The target is a DUF4315 family protein from Anaerolineaceae.

Target sequence: MNLNQLRKEKEQIQKRIQSLQEKLTDLESKETEMENSEILKTVRSLKLKPSQLDELLVRLKRNPFTEIHNIPTWEPEEDEDQ

Starting binder sequence: SRKEIKIERLKRRYNNLEKEIEELKKRLAELKKKKSKDAKKEIAEVEYEIREAEVFKMYTQGQIMKVKNSS

Predicted structure:
């Protein structure tokens, strides 16, 4: 193997690494989309009252980091039968 | 960068939700001109959909902020 062949092989490996990094970025973005879809389905299945949605919107406007998956803990059991 | 690509996709989702909210608000305005029972039911359904879309829009904005702050 000569120096030019070694440099060419390094360049090809670098291109492959870049391709794999781009794929990883796509997978991470898709993972986020799937997590958001699961949250959306969960929220819709609870059939939250309009007032609960209004309260959640207020909380999100004040704190963008509000954990939306906590909604069932807030509301479903105002009673104690569970 | 991966961070920038993720932010761009989240901004696209945010903008799509804004468009959905605008379309729902237009439909809501049209429905409010009617006085039938069917229109009243659909008004409540559209108002609920607007509330949901506004929640997910703000949630998406929060995700954008989290990504910007994460590294």
């Amino acid at each position: 193997m000569n120096l030019n062949q070694l440099r060419k092989e390094k360049e090809q490996i670098q291109k492959r690494i870049q391709s794999l990094q781009e794929k990883l970025t796509d997978l991470e973005s898709k993972e986020t989309e799937m997590e958001n879809s699961e949250i959306l389905k969960t929220v819709r299945s609870l059939k939250l009252k309009p007032s609960q949605l209004d309260e959640l919107l207020v909380r999100l406007k004040r704190n963008p980091f509000t954990e939306i998956h906590n909604i069932p803990t807030w509301e479903p059991e105002e009673d104690e039968d569970q | 960068s991966r961070k920038e690509i993720k932010i761009e996709r989240l901004k696209r989702r945010y903008n799509n939700l804004e468009k959905e909210i605008e379309e729902l608000k237009k439909r809501l305005a049209e429905l409010k001109k009617k006085k039938s029972k069917d229109a009243k039911k659909e008004i409540a359904e559209v108002e609920y959909e607007i509330r949901e879309a506004e929640v997910f829009k703000m949630y998406t904005q929060g995700q954008i902020m989290k990504v910007k702050n994460s590294s």

Every structure and binding effect described here is a computed prediction, not a measurement.

Does the E52N variant hold on to the target more tightly than the starting binder? Seemingly not; its predicted grip loosens drastically. E52, in the binder's second helix, forms a salt bridge with the target's R44 and rests against its L53. Asparagine is shorter and uncharged, so it may supply neither contact, though the variant has no reliable modelled placement in which to check. The starting design remains the current lead.

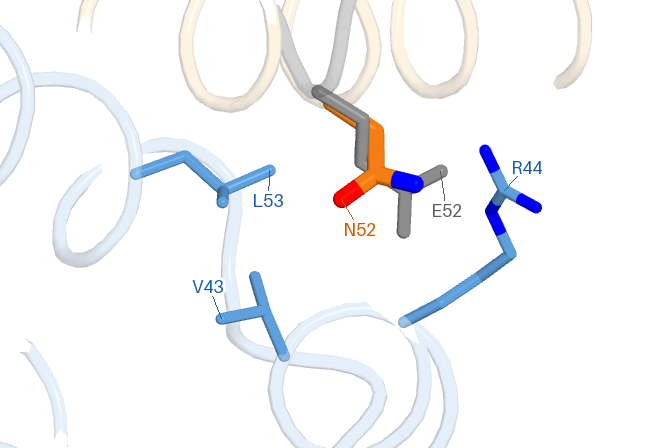
E52N near the target's V43, R44 and L53, with the old side chain gray, the new one orange and target residues blue. The close-ups each come from a single predicted structure, whose polar contacts are dashed; a bond that most other predictions lack is treated as absent in the text.

If we make R2S, R9K and F56L together, do we lose affinity? Yes, predicted affinity falls. In the binder's first helix, S2 gives up arginine's hold on the target's T25 and E28, while K9 pairs with the target's E31 instead of D26 and S29. Binder I5 also leaves T25. In the second helix, L56 keeps the target's L40 and picks up I39, but loses V43 and I68. Any of these changes could contribute, and none is kept.

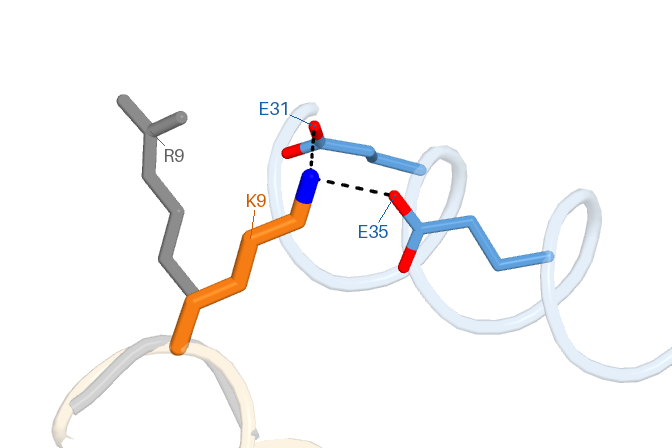
R9K near the target's E31 and E35, with the old binder laid onto the new pose.

Does binding survive F56Y and K66F intact? No, it is predicted to weaken severely, and the binder cannot be placed with confidence. Y56 adds a polar hydroxyl to a ring that lay against the target's hydrophobic L40, V43 and I68. F66 removes the charge that paired with the target's E67. Either could be costly, so the current lead stands.

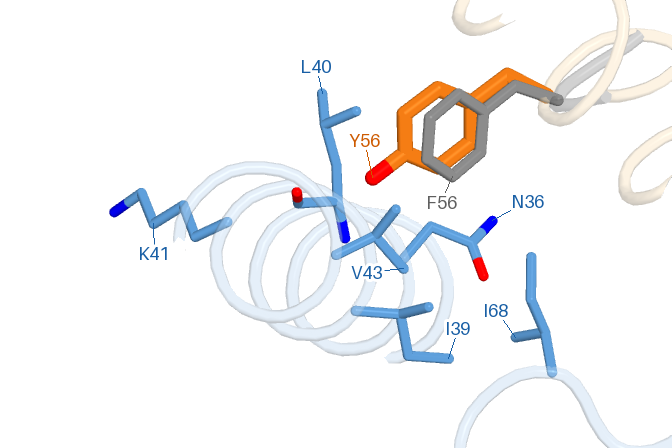
F56Y near the target's L40, V43 and I68, with the variant laid onto the earlier design's pose.

Does the variant with M58Q and Y59F grip more tightly? Seemingly yes; predicted binding improves. Q58 lies along the target's L57, L60 and K61, just as methionine did. F59 stays against the target's I39 and L60, though it loses I68, and binder R9 loses its salt bridge to D26. Removing a hydroxyl may suit this greasy patch, but neither swap is tested alone. Both carry forward in what is now the current lead.

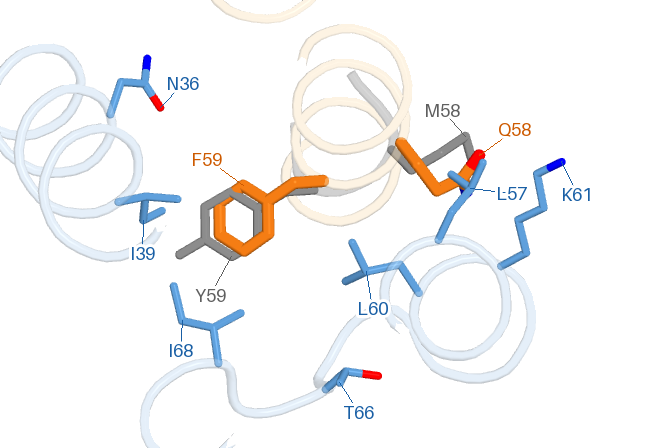
Y59F and M58Q beside the target's I39, L57, L60, K61 and I68.

If we make E52W, do we lose affinity? Yes, the modelled affinity drops. Tryptophan spreads over the target's V43, R44 and L53, and binder E49 takes over the salt bridge to R44. However, binder F56 loses the target's V43, F59 trades I39 for L40, and R13 leaves N36. The large ring may be competing with F56 for the same surface. We leave the swap aside.

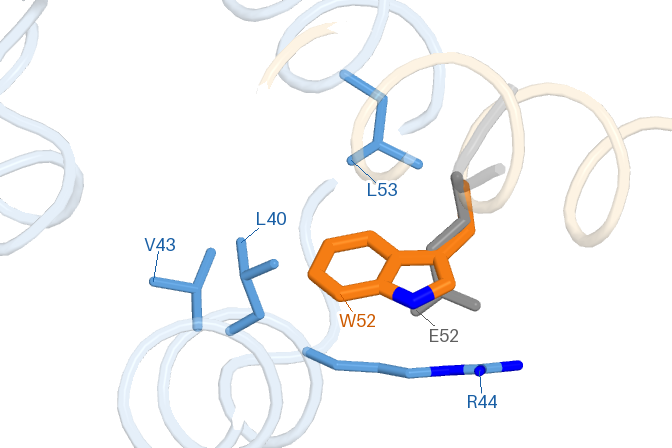
E52W beside the target's L40, V43, R44 and L53.

Does binding survive R13L and V55W intact? No, the prediction is far weaker, with no trustworthy arrangement of the complex. Binder R13 lay against the target's polar N36, to which leucine can offer no side-chain hydrogen bond. Binder V55 nestled among the target's L53, L56 and L57, where tryptophan may simply be too big. We cannot separate the effects, and keep neither swap.

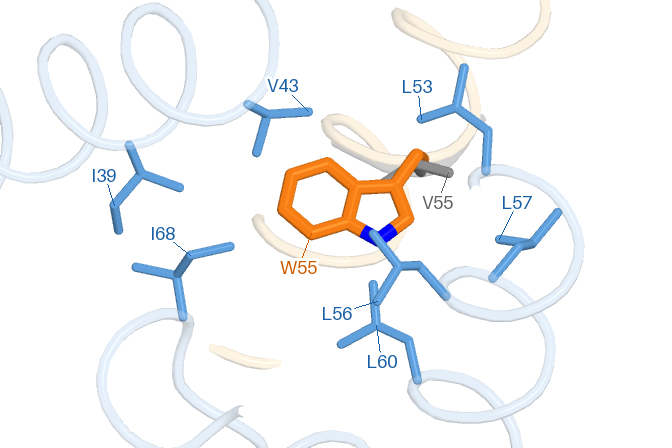
V55W among the target's V43, L53, L56, L57 and L60.

Does the Y48L variant hold on more tightly? Seemingly not; its computed grip loosens. The binder's Y48 donates a hydrogen bond to the backbone of the target's L48 and covers that residue, P50 and L53. Leucine cannot make the bond and only grazes this patch. The binder shifts, gaining contacts such as R13 with the target's W74 but losing others, including R2's salt bridge to E28. Tyrosine appears to anchor this end of the helix, and it stays.

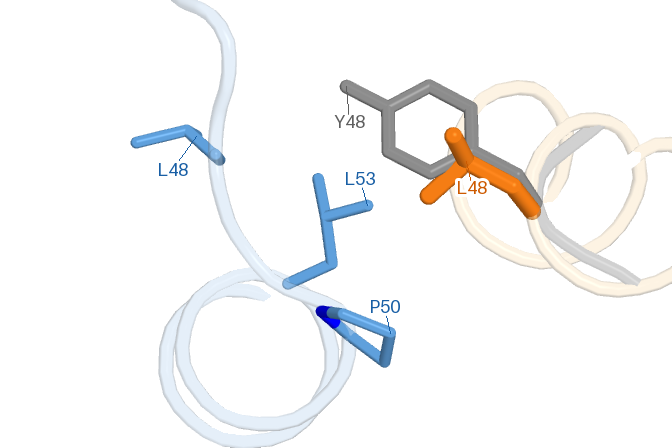
Y48L near the target's L48, P50 and L53, with the old binder laid onto the new pose.

If we make K6H, Y48F and K66L, do we lose affinity? Yes, predicted affinity falls steeply. F48 keeps a ring against the target's P50 and L53, but both the hydrogen bond and the packing with the target's L48 disappear. H6 loses lysine's faint touch on the target's T32 and E35, while L66 still meets its F65. The missing hydroxyl is a plausible culprit, though the other swaps may share the blame. The current lead is unchanged.

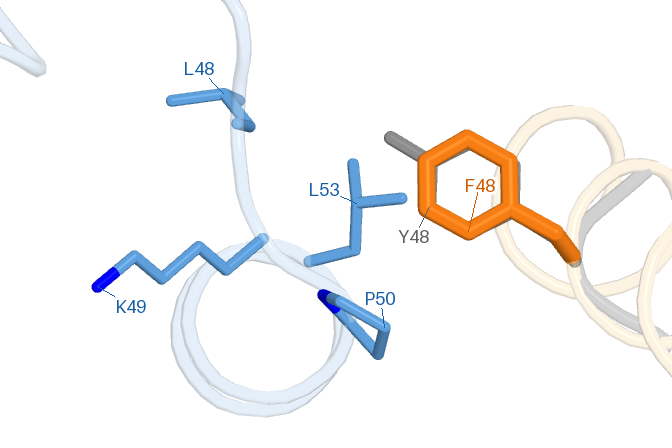
Y48F near the target's L48, K49, P50 and L53, with the old binder laid onto the new pose.

Does binding survive R9L, R51K and E52K intact? No, it is expected to weaken greatly, and no dependable docked structure emerges. L9 cannot repeat arginine's hydrogen bond to the target's S29. K51 retains the charge that paired with the target's D54, but has less reach. K52 puts a positive charge where glutamate paired with the target's R44, making repulsion a likely contributor. All three are dropped.

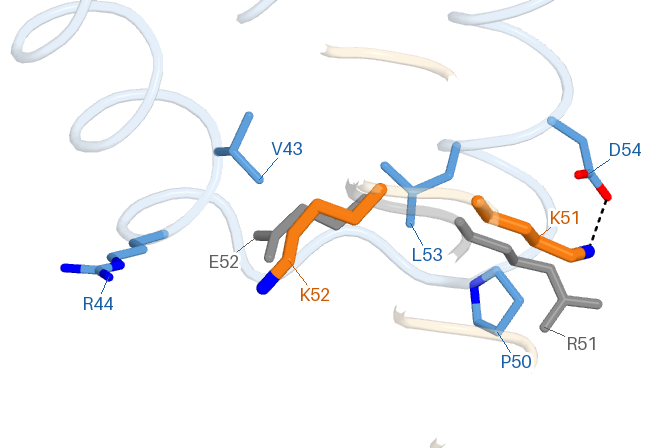
R51K and E52K near the target's R44, P50, L53 and D54.

Does the E54K variant bind more tightly? Seemingly not; its predicted grip stays similar. Glutamate and lysine both lean on the target's L57. That contact probably uses the carbon stem they share, which would explain why reversing the charge matters so little. The current lead keeps E54.

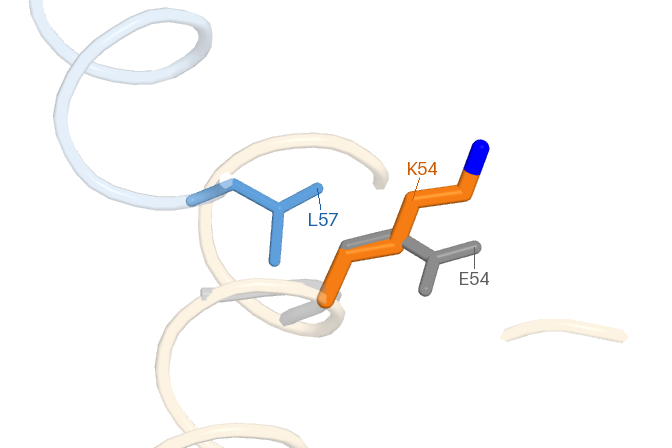
E54K beside the target's L57.

If we make F56Y on its own, do we lose affinity? Yes, computed affinity declines. Phenylalanine touches the target's L40 and V43, whereas tyrosine keeps only L40. The hydroxyl may stop the ring from settling in the same way. The swap is not kept, and it may also account for part of the earlier loss alongside K66F.

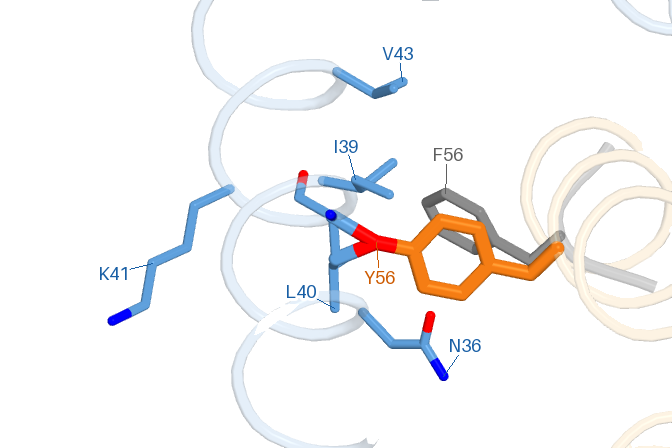
F56Y near the target's I39, L40 and V43.

Does binding survive R9A, E52W and F56E intact? Yes, and it is predicted to improve. W52 now covers the target's L40 as well as V43, R44 and L53, while E56 touches just L40. Binder E49 again bridges to R44, F59 gains L40, and Q63 meets the target's N36. A9 gives up arginine's bond to the target's S29, binder R13 leaves N36, and V55 leaves L57.

Since E52W alone lowered predicted affinity, its company matters. Removing the ring at 56 may give tryptophan room to take over the hydrophobic patch, although R9A could also contribute. This variant becomes the current lead, with all three swaps.

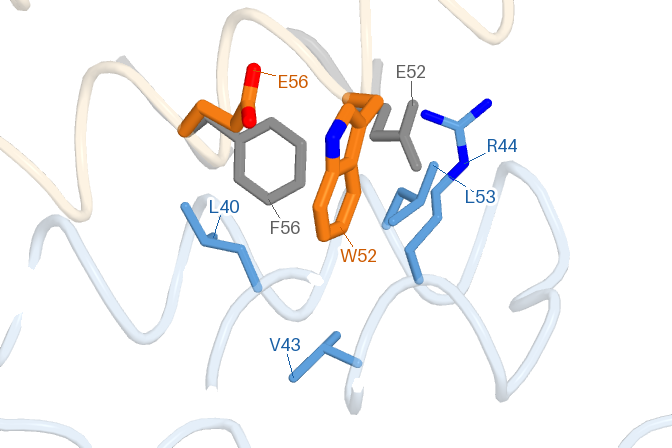
E52W and F56E beside the target's L40, V43, R44 and L53.

Does the K66A variant hold on more tightly? Seemingly not; its modelled grip slackens. Alanine still touches the target's F65 but cannot form lysine's salt bridge with E67 in the same loop. That charge pair appears useful, consistent with the poor showing of the variants containing K66F and K66L. Lysine stays.

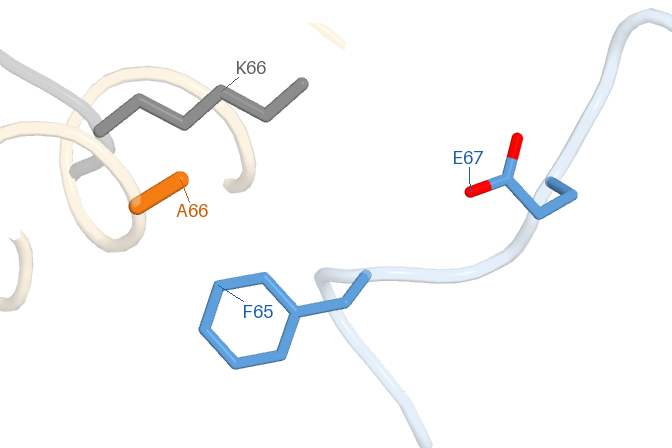
K66A beside the target's F65 and E67.

If we make L10K, R13G and E49D, do we lose affinity? Yes, predicted affinity falls. K10 trades leucine's light brush with the target's N36 for contact with T32. Position 13 has no lasting partner before or after, D49 preserves the salt bridge to the target's R44, and binder V55 regains L57. These contacts do not explain the loss, though glycine may destabilize the binder's first helix. None of the swaps carries forward.

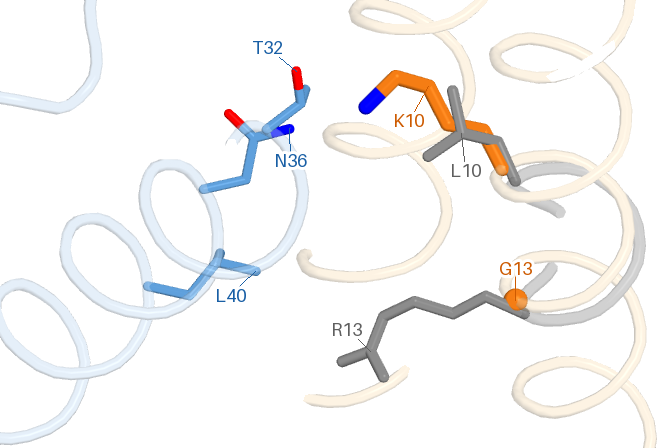
L10K and R13G near the target's T32, N36 and L40.

Does binding survive E49D and R51T intact? Yes, it is essentially intact in the prediction. D49 again pairs with the target's R44. T51 keeps the target's L53 but loses P50 and the salt bridge to D54. Meanwhile, binder V55 gains the target's L53 and L57, and K6 reaches S29, which may compensate. The D54 bridge looks dispensable here, but without an improvement the current lead stands.

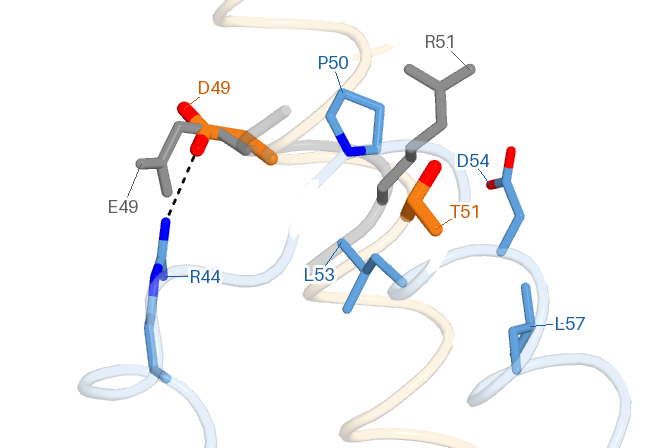
R51T and E49D near the target's R44, P50, L53 and D54.

Does the R13Q variant grip more tightly? Seemingly yes; its predicted hold strengthens. Arginine had no persistent partner in the current lead. Glutamine rests on the target's E33 and hydrogen bonds to its backbone, as well as to N36 and S37. An amide can both donate and accept hydrogen bonds, which probably suits this polar stretch. Binder I5 also gains the target's E28 and S29, and K6 gains T32, although Q63 leaves N36. R13Q joins the current lead.

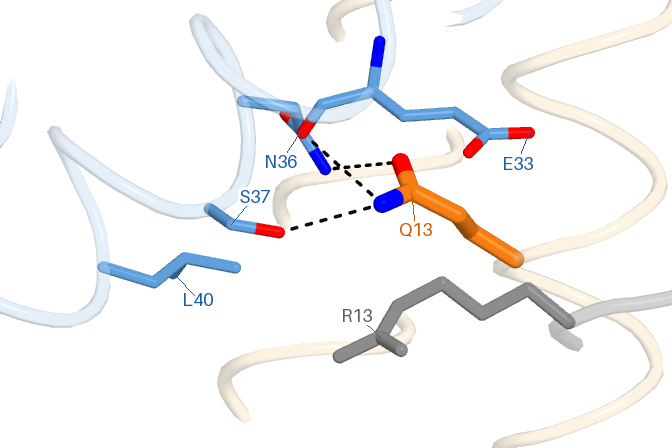
R13Q beside the target's E33, N36 and S37.

If we make M65L, do we lose affinity? No, predicted affinity is about the same. Leucine sits against the target's P64 and F65 as methionine does, suggesting that this loop accepts either medium-sized hydrophobic side chain. The current lead retains methionine.

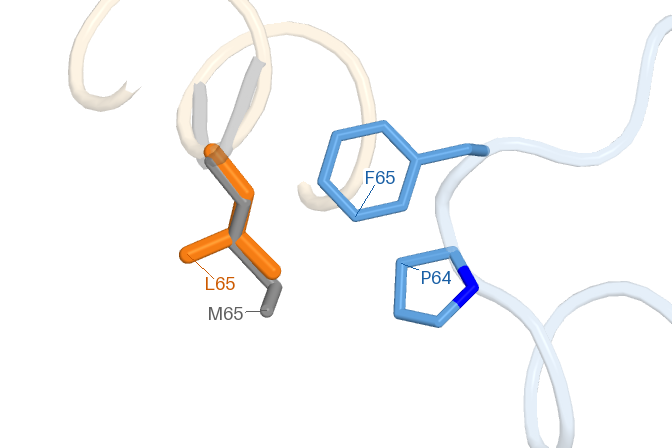
M65L beside the target's P64 and F65.

Does binding survive A9K and F59E intact? No, the computed binding weakens drastically, leaving the binder's position uncertain. Binder F59 was nestled among the target's N36, I39, L40, L60 and I68, and burying a charge in such hydrophobic surroundings is usually costly. Lysine may also fit poorly where A9 now sits close to the target's S29 and T32. The effects cannot be separated, and both swaps are dropped.

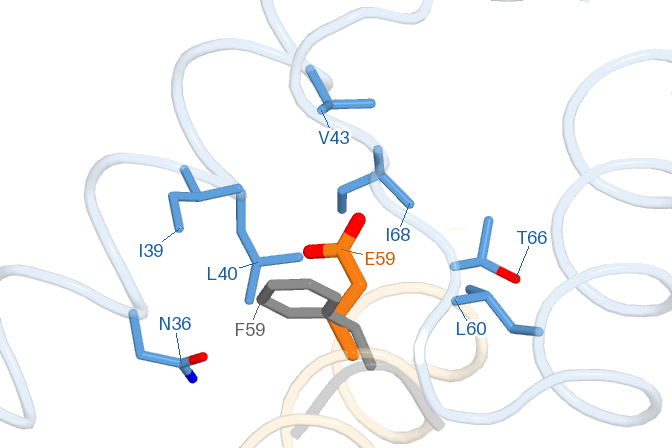
F59E near the target's I39, L40, L60 and I68, with the variant laid onto the earlier design's pose.

The best design overall is the R13Q variant, carrying R9A, R13Q, E52W, F56E, M58Q and Y59F relative to the start. It is predicted to bind far better than the starting binder, with a confidently modelled interface.

Final binder sequence: SRKEIKIEALKRQYNNLEKEIEELKKRLAELKKKKSKDAKKEIAEVEYEIRWAEVEKQFTQGQIMKVKNSS

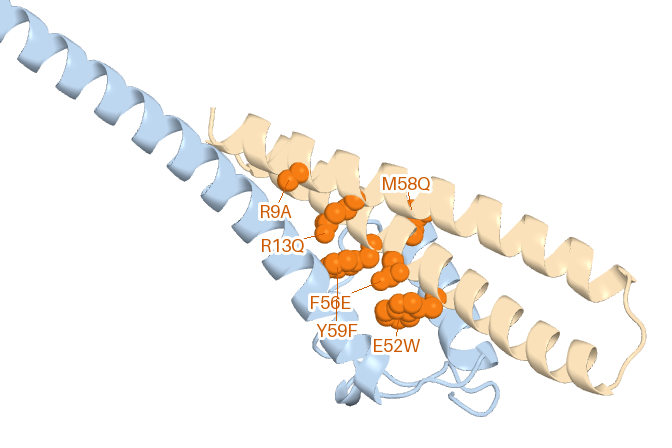
The whole final complex, with the target pale blue, the binder pale orange and side chains that differ from the start shown as orange spheres.

What, then, does this target want? The predictions favor a second helix that fits its hydrophobic surface closely: F59 against the target's I39, L40, L60 and I68, a compact V55 against L56 and L57, and W52 over L40, V43, R44 and L53. That tryptophan is favored only in the company of A9 and E56. Tyrosine at binder position 48 supplies both a ring and a hydrogen bond to the target's backbone.

Around this core, the predictions favor polar partners: an acid at binder position 49 for the target's R44, lysine at 66 for its E67, and glutamine at 13 for its E33, N36 and S37. Binder positions 54 and 65, and probably 51, allow more freedom.

The predictions argue against asparagine at 52, tyrosine at 56, and losing Y48 or K66. Less certainly, since these come from combined swaps, they also discourage bulk at 55, a positive charge facing the target's R44, and a buried charge at 59.